Mutating a minibinder against a Priestia protein

The target is a nucleotide diphospho-sugar-binding domain-containing protein from Priestia.

Target sequence: MYSFHRTVTFFFTNIVFNIFHTAAYSLEAFQEIQATVILSVGKHTDISQFKDIPSNFIIRNYVPQLEILEQADVFITHGGMNSTSEGLYFGVPPVVMPVVGDQLIVANRIEELGASLQLNRQELDATTLRNKTEQVLSNASFKEKSLEIGKSLRNSGGYKKAVEAILEFKKNAKIEDLI

Starting 77-residue binder: SSLEAFEKLAQERLKEIDEEENPEVPEEIIEEIVNFAGTEENKELVKKILEKLSPRQILQAHIIVMKIFLEDLEAIQ

Every structure here is computed, and every binding outcome is a prediction rather than a measurement.

Q: Binder Ala5 rests against target Ile105, and binder Glu74 makes a backbone hydrogen bond with target Arg109. Is Ala5→Pro/Glu74→Asn predicted to weaken or strengthen association?

A: It weakens predicted association, so the starting design remains the parent, the best design so far. Asn74 keeps the hydrogen bond, but Pro5 only grazes Ile105. Proline may unsettle the first helix, though neither mutation is isolated.

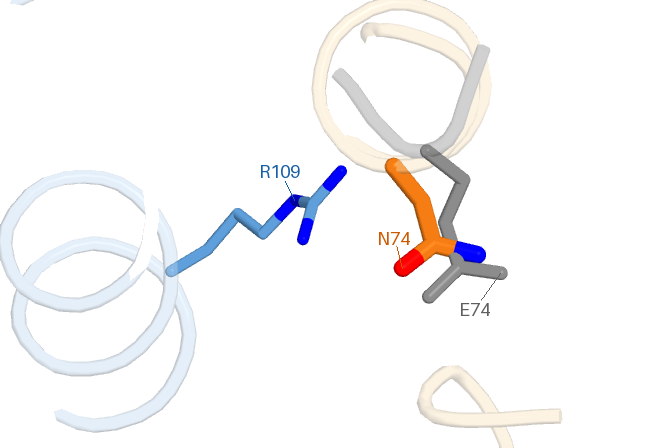
Glu74→Asn beside target Arg109, with the old side chain gray, the new one orange and target residues blue. Dashes in these pictures mark polar contacts in a single prediction; the text goes by what most predictions agree on, which may be fewer bonds.

Q: In the binder's first helix, Phe6 lies against target Asp102 and Ile105. Would Phe6→Ala disrupt modelled binding?

A: Yes, severely. Ala6 hardly reaches Ile105, and the binder's third helix loses contacts with target Val163, Ile166 and Leu167. The ring probably covers a patch too large for a methyl group.

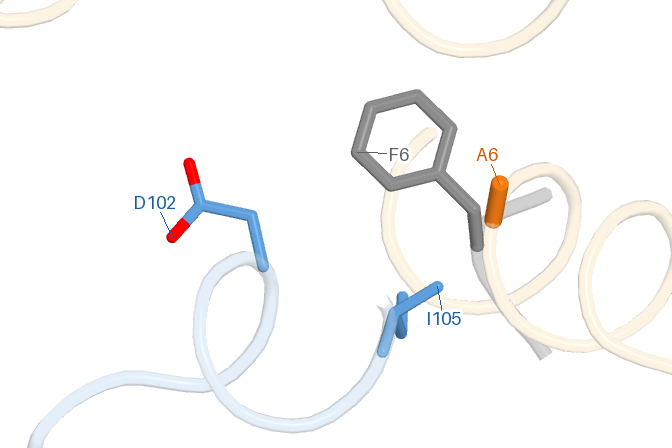
Phe6→Ala with target Asp102 and Ile105.

Q: His62, in the binder's fourth helix, brushes target Asp102. Is His62→Phe expected to outperform the parent?

A: Yes, it outperforms in the prediction and becomes the parent. Phe62 meets both Met81 and Asp102 of the target, and binder Glu32 and Phe36 gain contacts with target Asn82. A nonpolar ring likely suits methionine better than polar histidine does.

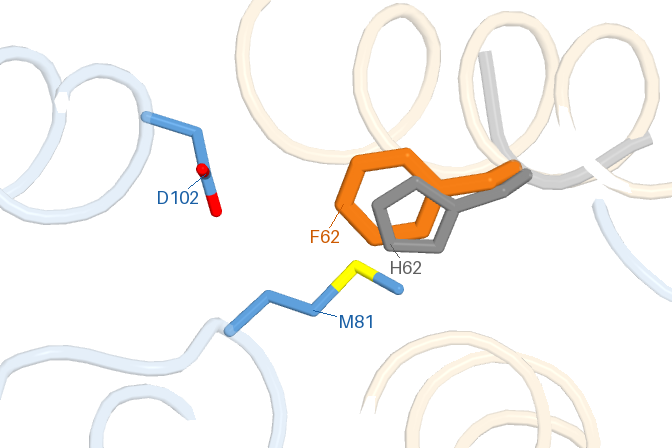
His62→Phe with target Met81 and Asp102.

Q: Binder Leu73 touches target Arg109 and Ile110, with a backbone hydrogen bond to Arg109. Is the design a worse predicted binder after Leu73→Phe?

A: Yes, it is predicted to bind worse. Phe73 adds target Leu88, Ile149 and Leu153, but binder Phe69 loses Leu153 and binder Glu74 loses its bond to Arg109. The ring may gain its contacts by displacing its neighbors.

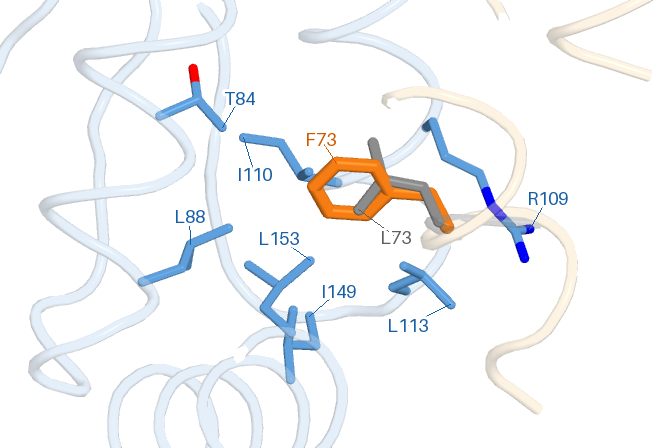
Leu73→Phe among target residues including Leu88, Arg109, Ile110 and Leu153.

Q: Binder Phe69 sits against target Met81, Thr84, Val106 and Leu153, while the terminal Gln77 skims target Leu113. Imagine a variant differing only by Phe69→Met/Gln77→Met. How would its predicted affinity compare?

A: It is far lower than the parent's. Met69 contacts only target Met81 and Gly158, Met77 grazes target Lys145, and binder Glu32 and Phe62 lose Met81. The missing ring is the likelier cause, since a flexible chain may fill this site poorly.

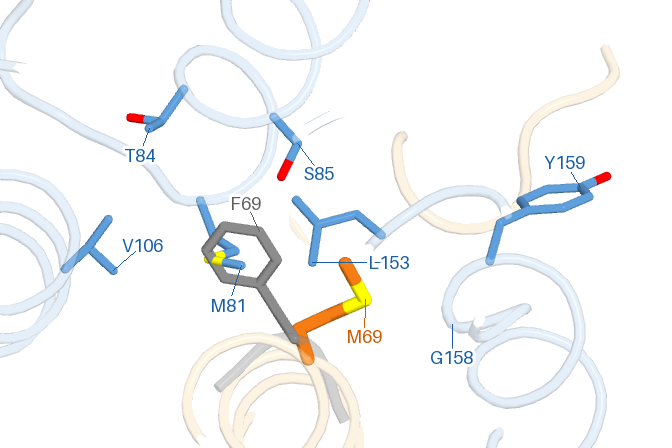
Phe69→Met with target Met81, Thr84, Val106, Leu153 and nearby residues.

Q: Binder Ile33, in the second helix, lightly touches target Met81 and Ile166, and Ala61, in the fourth, has no consistent target contact. Does Ile33→Val/Ala61→Val weaken or strengthen modelled association?

A: It strengthens modelled association, and both mutations enter the parent. Val33 stays peripheral, whereas Val61 settles against target Ile166 and Phe169. Filling that hydrophobic gap plausibly helps, although the pair's effects are not separated.

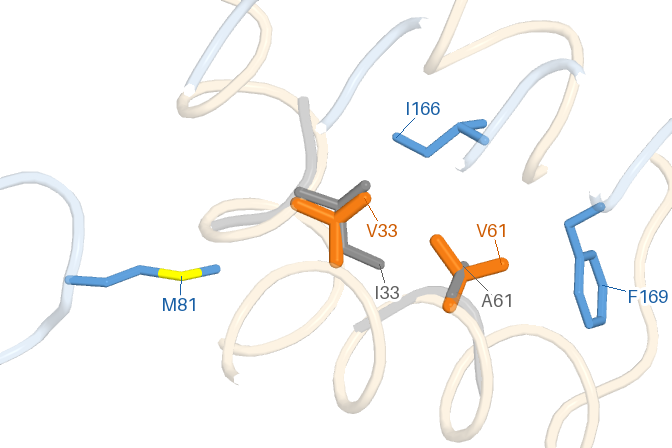
Ile33→Val/Ala61→Val with target Met81, Ile166 and Phe169.

Q: Binder Val61 now touches target Ile166 and Phe169, and binder Phe62 touches target Met81. Would Val61→Ala/Phe62→His disrupt predicted binding?

A: Yes, predicted binding suffers. Ala61 retains only Phe169, His62 merely brushes target Asp102, and binder Glu32 again lies near that like charge. This double reversal supports nonpolar bulk here without apportioning the effect.

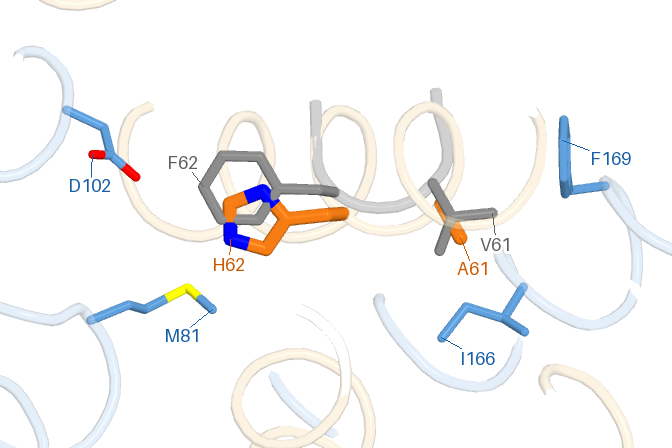
Val61→Ala/Phe62→His with target Met81, Asp102, Ile166 and Phe169.

Q: Arg13, in the binder's first helix, forms a salt bridge with target Asp102. Does Arg13→Val outperform the parent in computed binding?

A: No, they perform alike in the prediction, and the parent is kept. Val13 makes no lasting target contact. The bridge apparently adds little, perhaps because water competes for both charges.

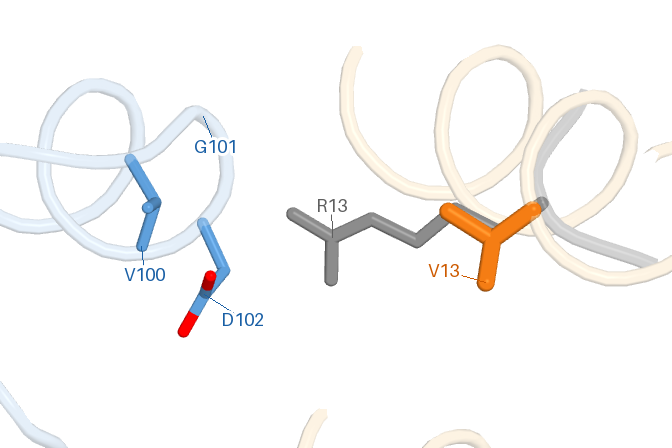
Arg13→Val with target Val100, Gly101 and Asp102.

Q: Binder Ile68 lies along target Gly158, Lys161 and Ala162, and binder Asp72 touches target Ser156 and forms a salt bridge with Lys161. Is the design expected to bind worse after Ile68→Asn/Asp72→Lys?

A: Yes, its predicted binding is much worse. Asn68 keeps only Lys161, and Lys72 only Ser156. Lost hydrophobic cover and a positive charge near Lys161 could each contribute.

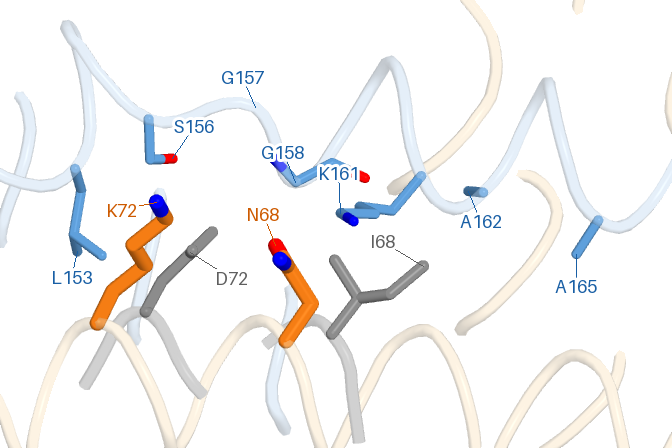
Ile68→Asn/Asp72→Lys with target Ser156, Gly158, Lys161, Ala162 and their neighbors.

Q: Binder Glu32 touches target Gly80 and Met81 and hydrogen-bonds to the Met81 and Asn82 backbone and to Asn82's side chain. Binder Val65 contacts target Met81, Ala162 and Ile166. How would predicted affinity compare with only Glu32→Lys/Val65→Leu changed?

A: It would be far lower. Leu65 keeps the same partners, but Lys32 retains just Asn82, with a hydrogen bond through its own backbone. Lysine cannot accept hydrogen bonds as a carboxylate does, a likely cause, though crowding by leucine is not excluded.

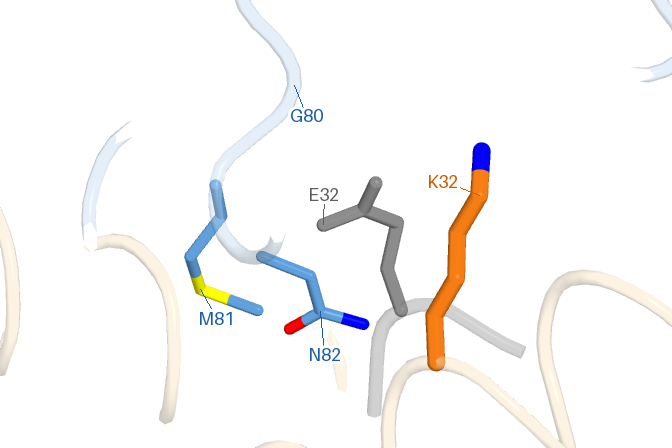
Glu32→Lys with target Gly80, Met81 and Asn82.

Q: Ile49, in the binder's third helix, leans on target Ile166 and Lys170. Does Ile49→Tyr weaken or strengthen computed association?

A: It weakens computed association. Tyr49 has the same partners, while binder Leu53 loses target Phe169. The larger ring may push the following loop away.

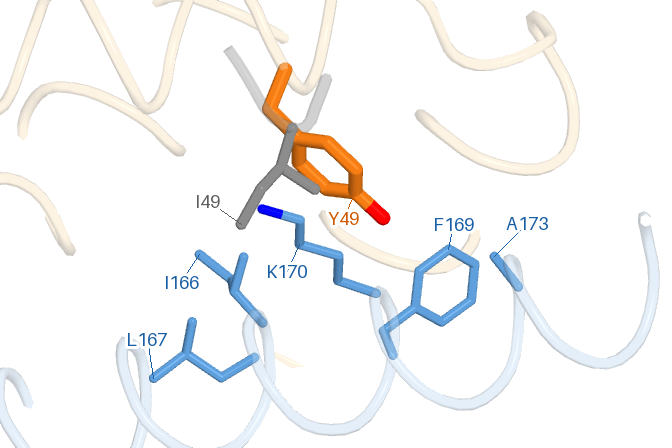
Ile49→Tyr with target Ile166, Phe169, Lys170 and nearby residues.

Q: Binder Leu73 contacts target Arg109 and Ile110, and both it and Glu74 make backbone hydrogen bonds to Arg109. Would Leu73→Phe/Glu74→Phe disrupt modelled binding?

A: Yes, modelled binding declines. Phe73 additionally reaches target Thr84, Leu88, Ile149 and Leu153, while Phe74 lies against Arg109 without the hydrogen bond. Both variants carrying Phe73 fare worse despite its wider reach, suggesting that leucine fits better.

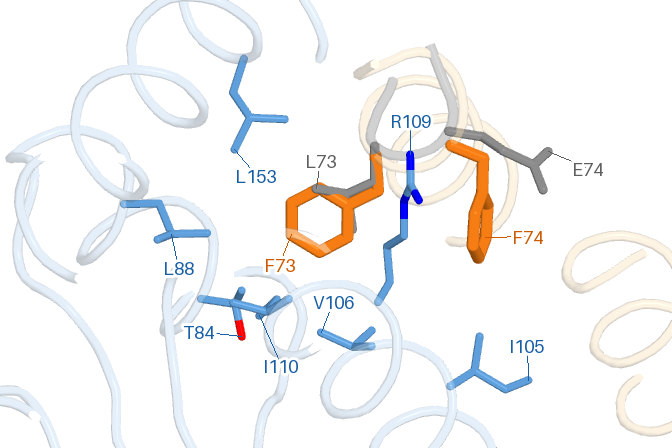
Leu73→Phe/Glu74→Phe with target Leu88, Arg109, Ile110 and surrounding residues.

Q: Binder Phe69 contacts target Met81, Thr84 and Val106, and binder Leu70 contacts target Ile105. Is Phe69→Ser/Leu70→Met predicted to outperform the parent?

A: No, it underperforms by a wide predicted margin. Met70 keeps Ile105, but Ser69 holds only Met81, which binder Phe62 and Val65 both lose. Small, polar serine probably leaves a cavity. Both replacements of Phe69 point to the ring's importance, though each comes with another mutation.

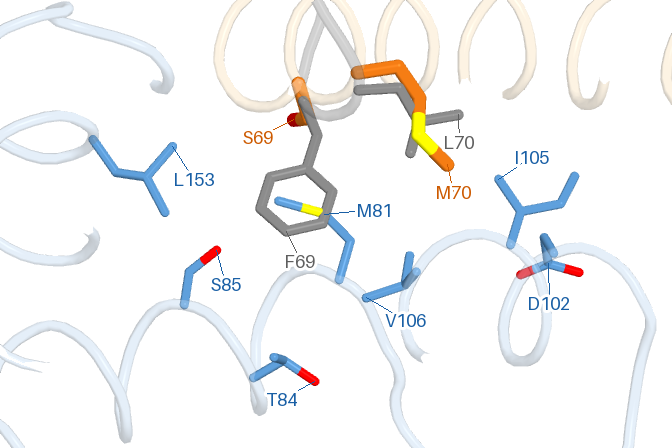
Phe69→Ser/Leu70→Met with target Met81, Thr84, Ile105, Val106 and their neighbors.

Q: Val46, in the binder's third helix, touches target Ile166, and binder Gln77 skims target Lys145. Is the design a worse predicted binder after Val46→Ile/Gln77→Lys?

A: No, predicted binding is about the same, and neither mutation is retained. Ile46 grazes target Val163 and Ile166, and Lys77 grazes target Leu113 and Lys145. A conservative swap and a change at the tip seem easily accommodated.

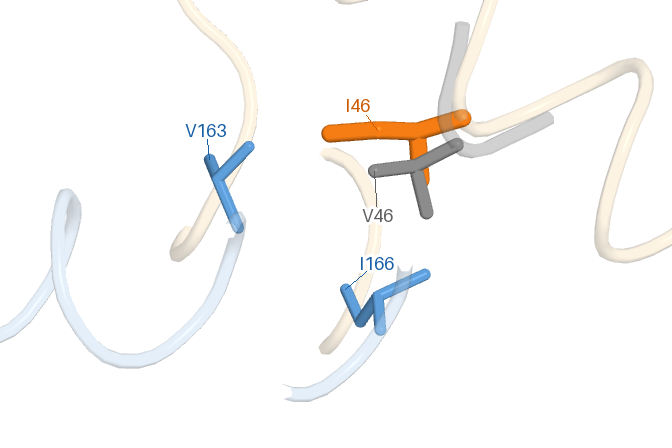
Val46→Ile with target Val163 and Ile166.

Q: Binder Phe36 contacts target Met81, Asn82, Tyr159 and Ala162, with a backbone hydrogen bond to Asn82, while Gln77 is only just within reach of target Lys145. How would expected affinity compare after Phe36→Tyr/Gln77→Met?

A: Expected affinity is roughly unchanged, so the parent stands. Tyr36 keeps Met81 and Ala162 and trades the others for target Ser85 and Gly158, while Met77 has no stable contact. Either aromatic ring appears to serve at position 36.

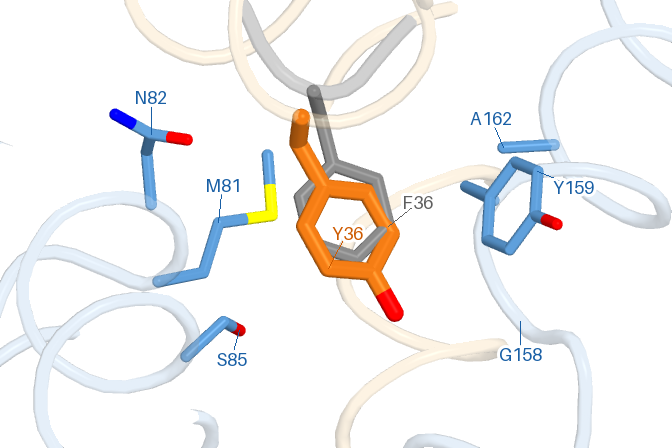
Phe36→Tyr with target Met81, Asn82, Ser85, Gly158, Tyr159 and Ala162.

Q: Asn35, in the binder's second helix, brushes target Asn82. Does Asn35→Asp weaken or strengthen predicted association?

A: It does neither in the prediction and is not carried forward. Asp35 sits more firmly against Asn82, but this similarly shaped side chain seems to add little.

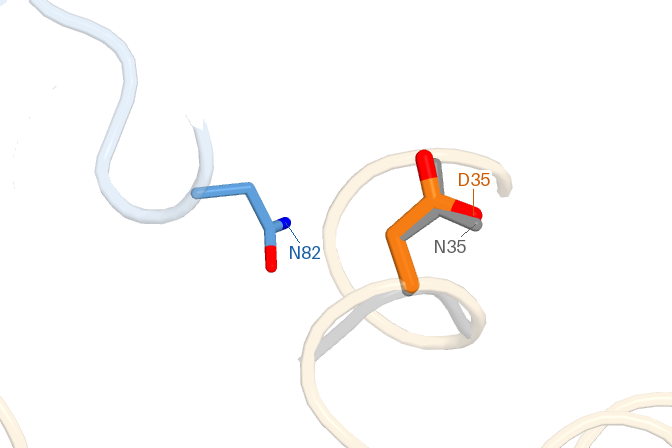
Asn35→Asp with target Asn82.

The best design overall carries Ile33→Val/Ala61→Val/His62→Phe. It is predicted to bind far better than the start, with a confidently modelled interface.

Final binder sequence: SSLEAFEKLAQERLKEIDEEENPEVPEEIIEEVVNFAGTEENKELVKKILEKLSPRQILQVFIIVMKIFLEDLEAIQ

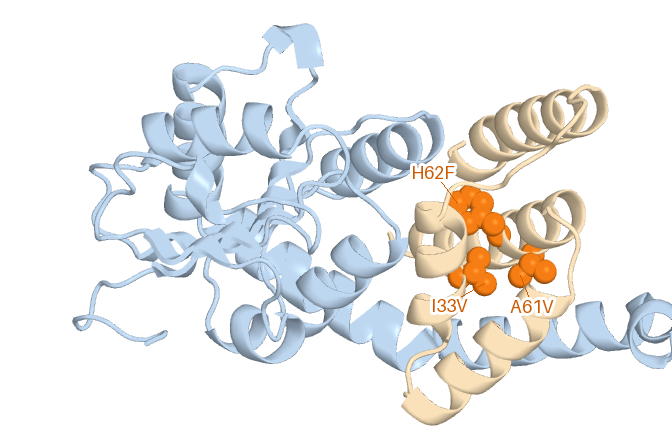
The final complex, with the target pale blue, the binder pale orange and side chains that differ from the start as orange spheres.

The predictions favor close-fitting nonpolar side chains on three parts of this target. Around target Met81, they favor phenylalanine at binder positions 62 and 69, and phenylalanine or tyrosine at 36. Along target Ala162, Ile166 and Phe169, the preferred designs use the compact branched residues Ile49, Val61, Val65 and Ile68. Target Ile105 is served by binder Phe6, and target Arg109 and Ile110 by binder Leu73.

Among polar residues, the favored designs keep binder Glu32 bonded to the target's Met81–Asn82 backbone and binder Asp72 paired with target Lys161, although the evidence for each comes from a double mutation. The binder's Arg13 salt bridge looks dispensable, and positions 35, 46 and 77 tolerate the changes tried. The predictions argue against shrinking Phe6 or placing rings at 49 or 73 and, less directly, against replacing Phe69, putting proline at 5, making 68 polar or reversing the charge at 32 or 72.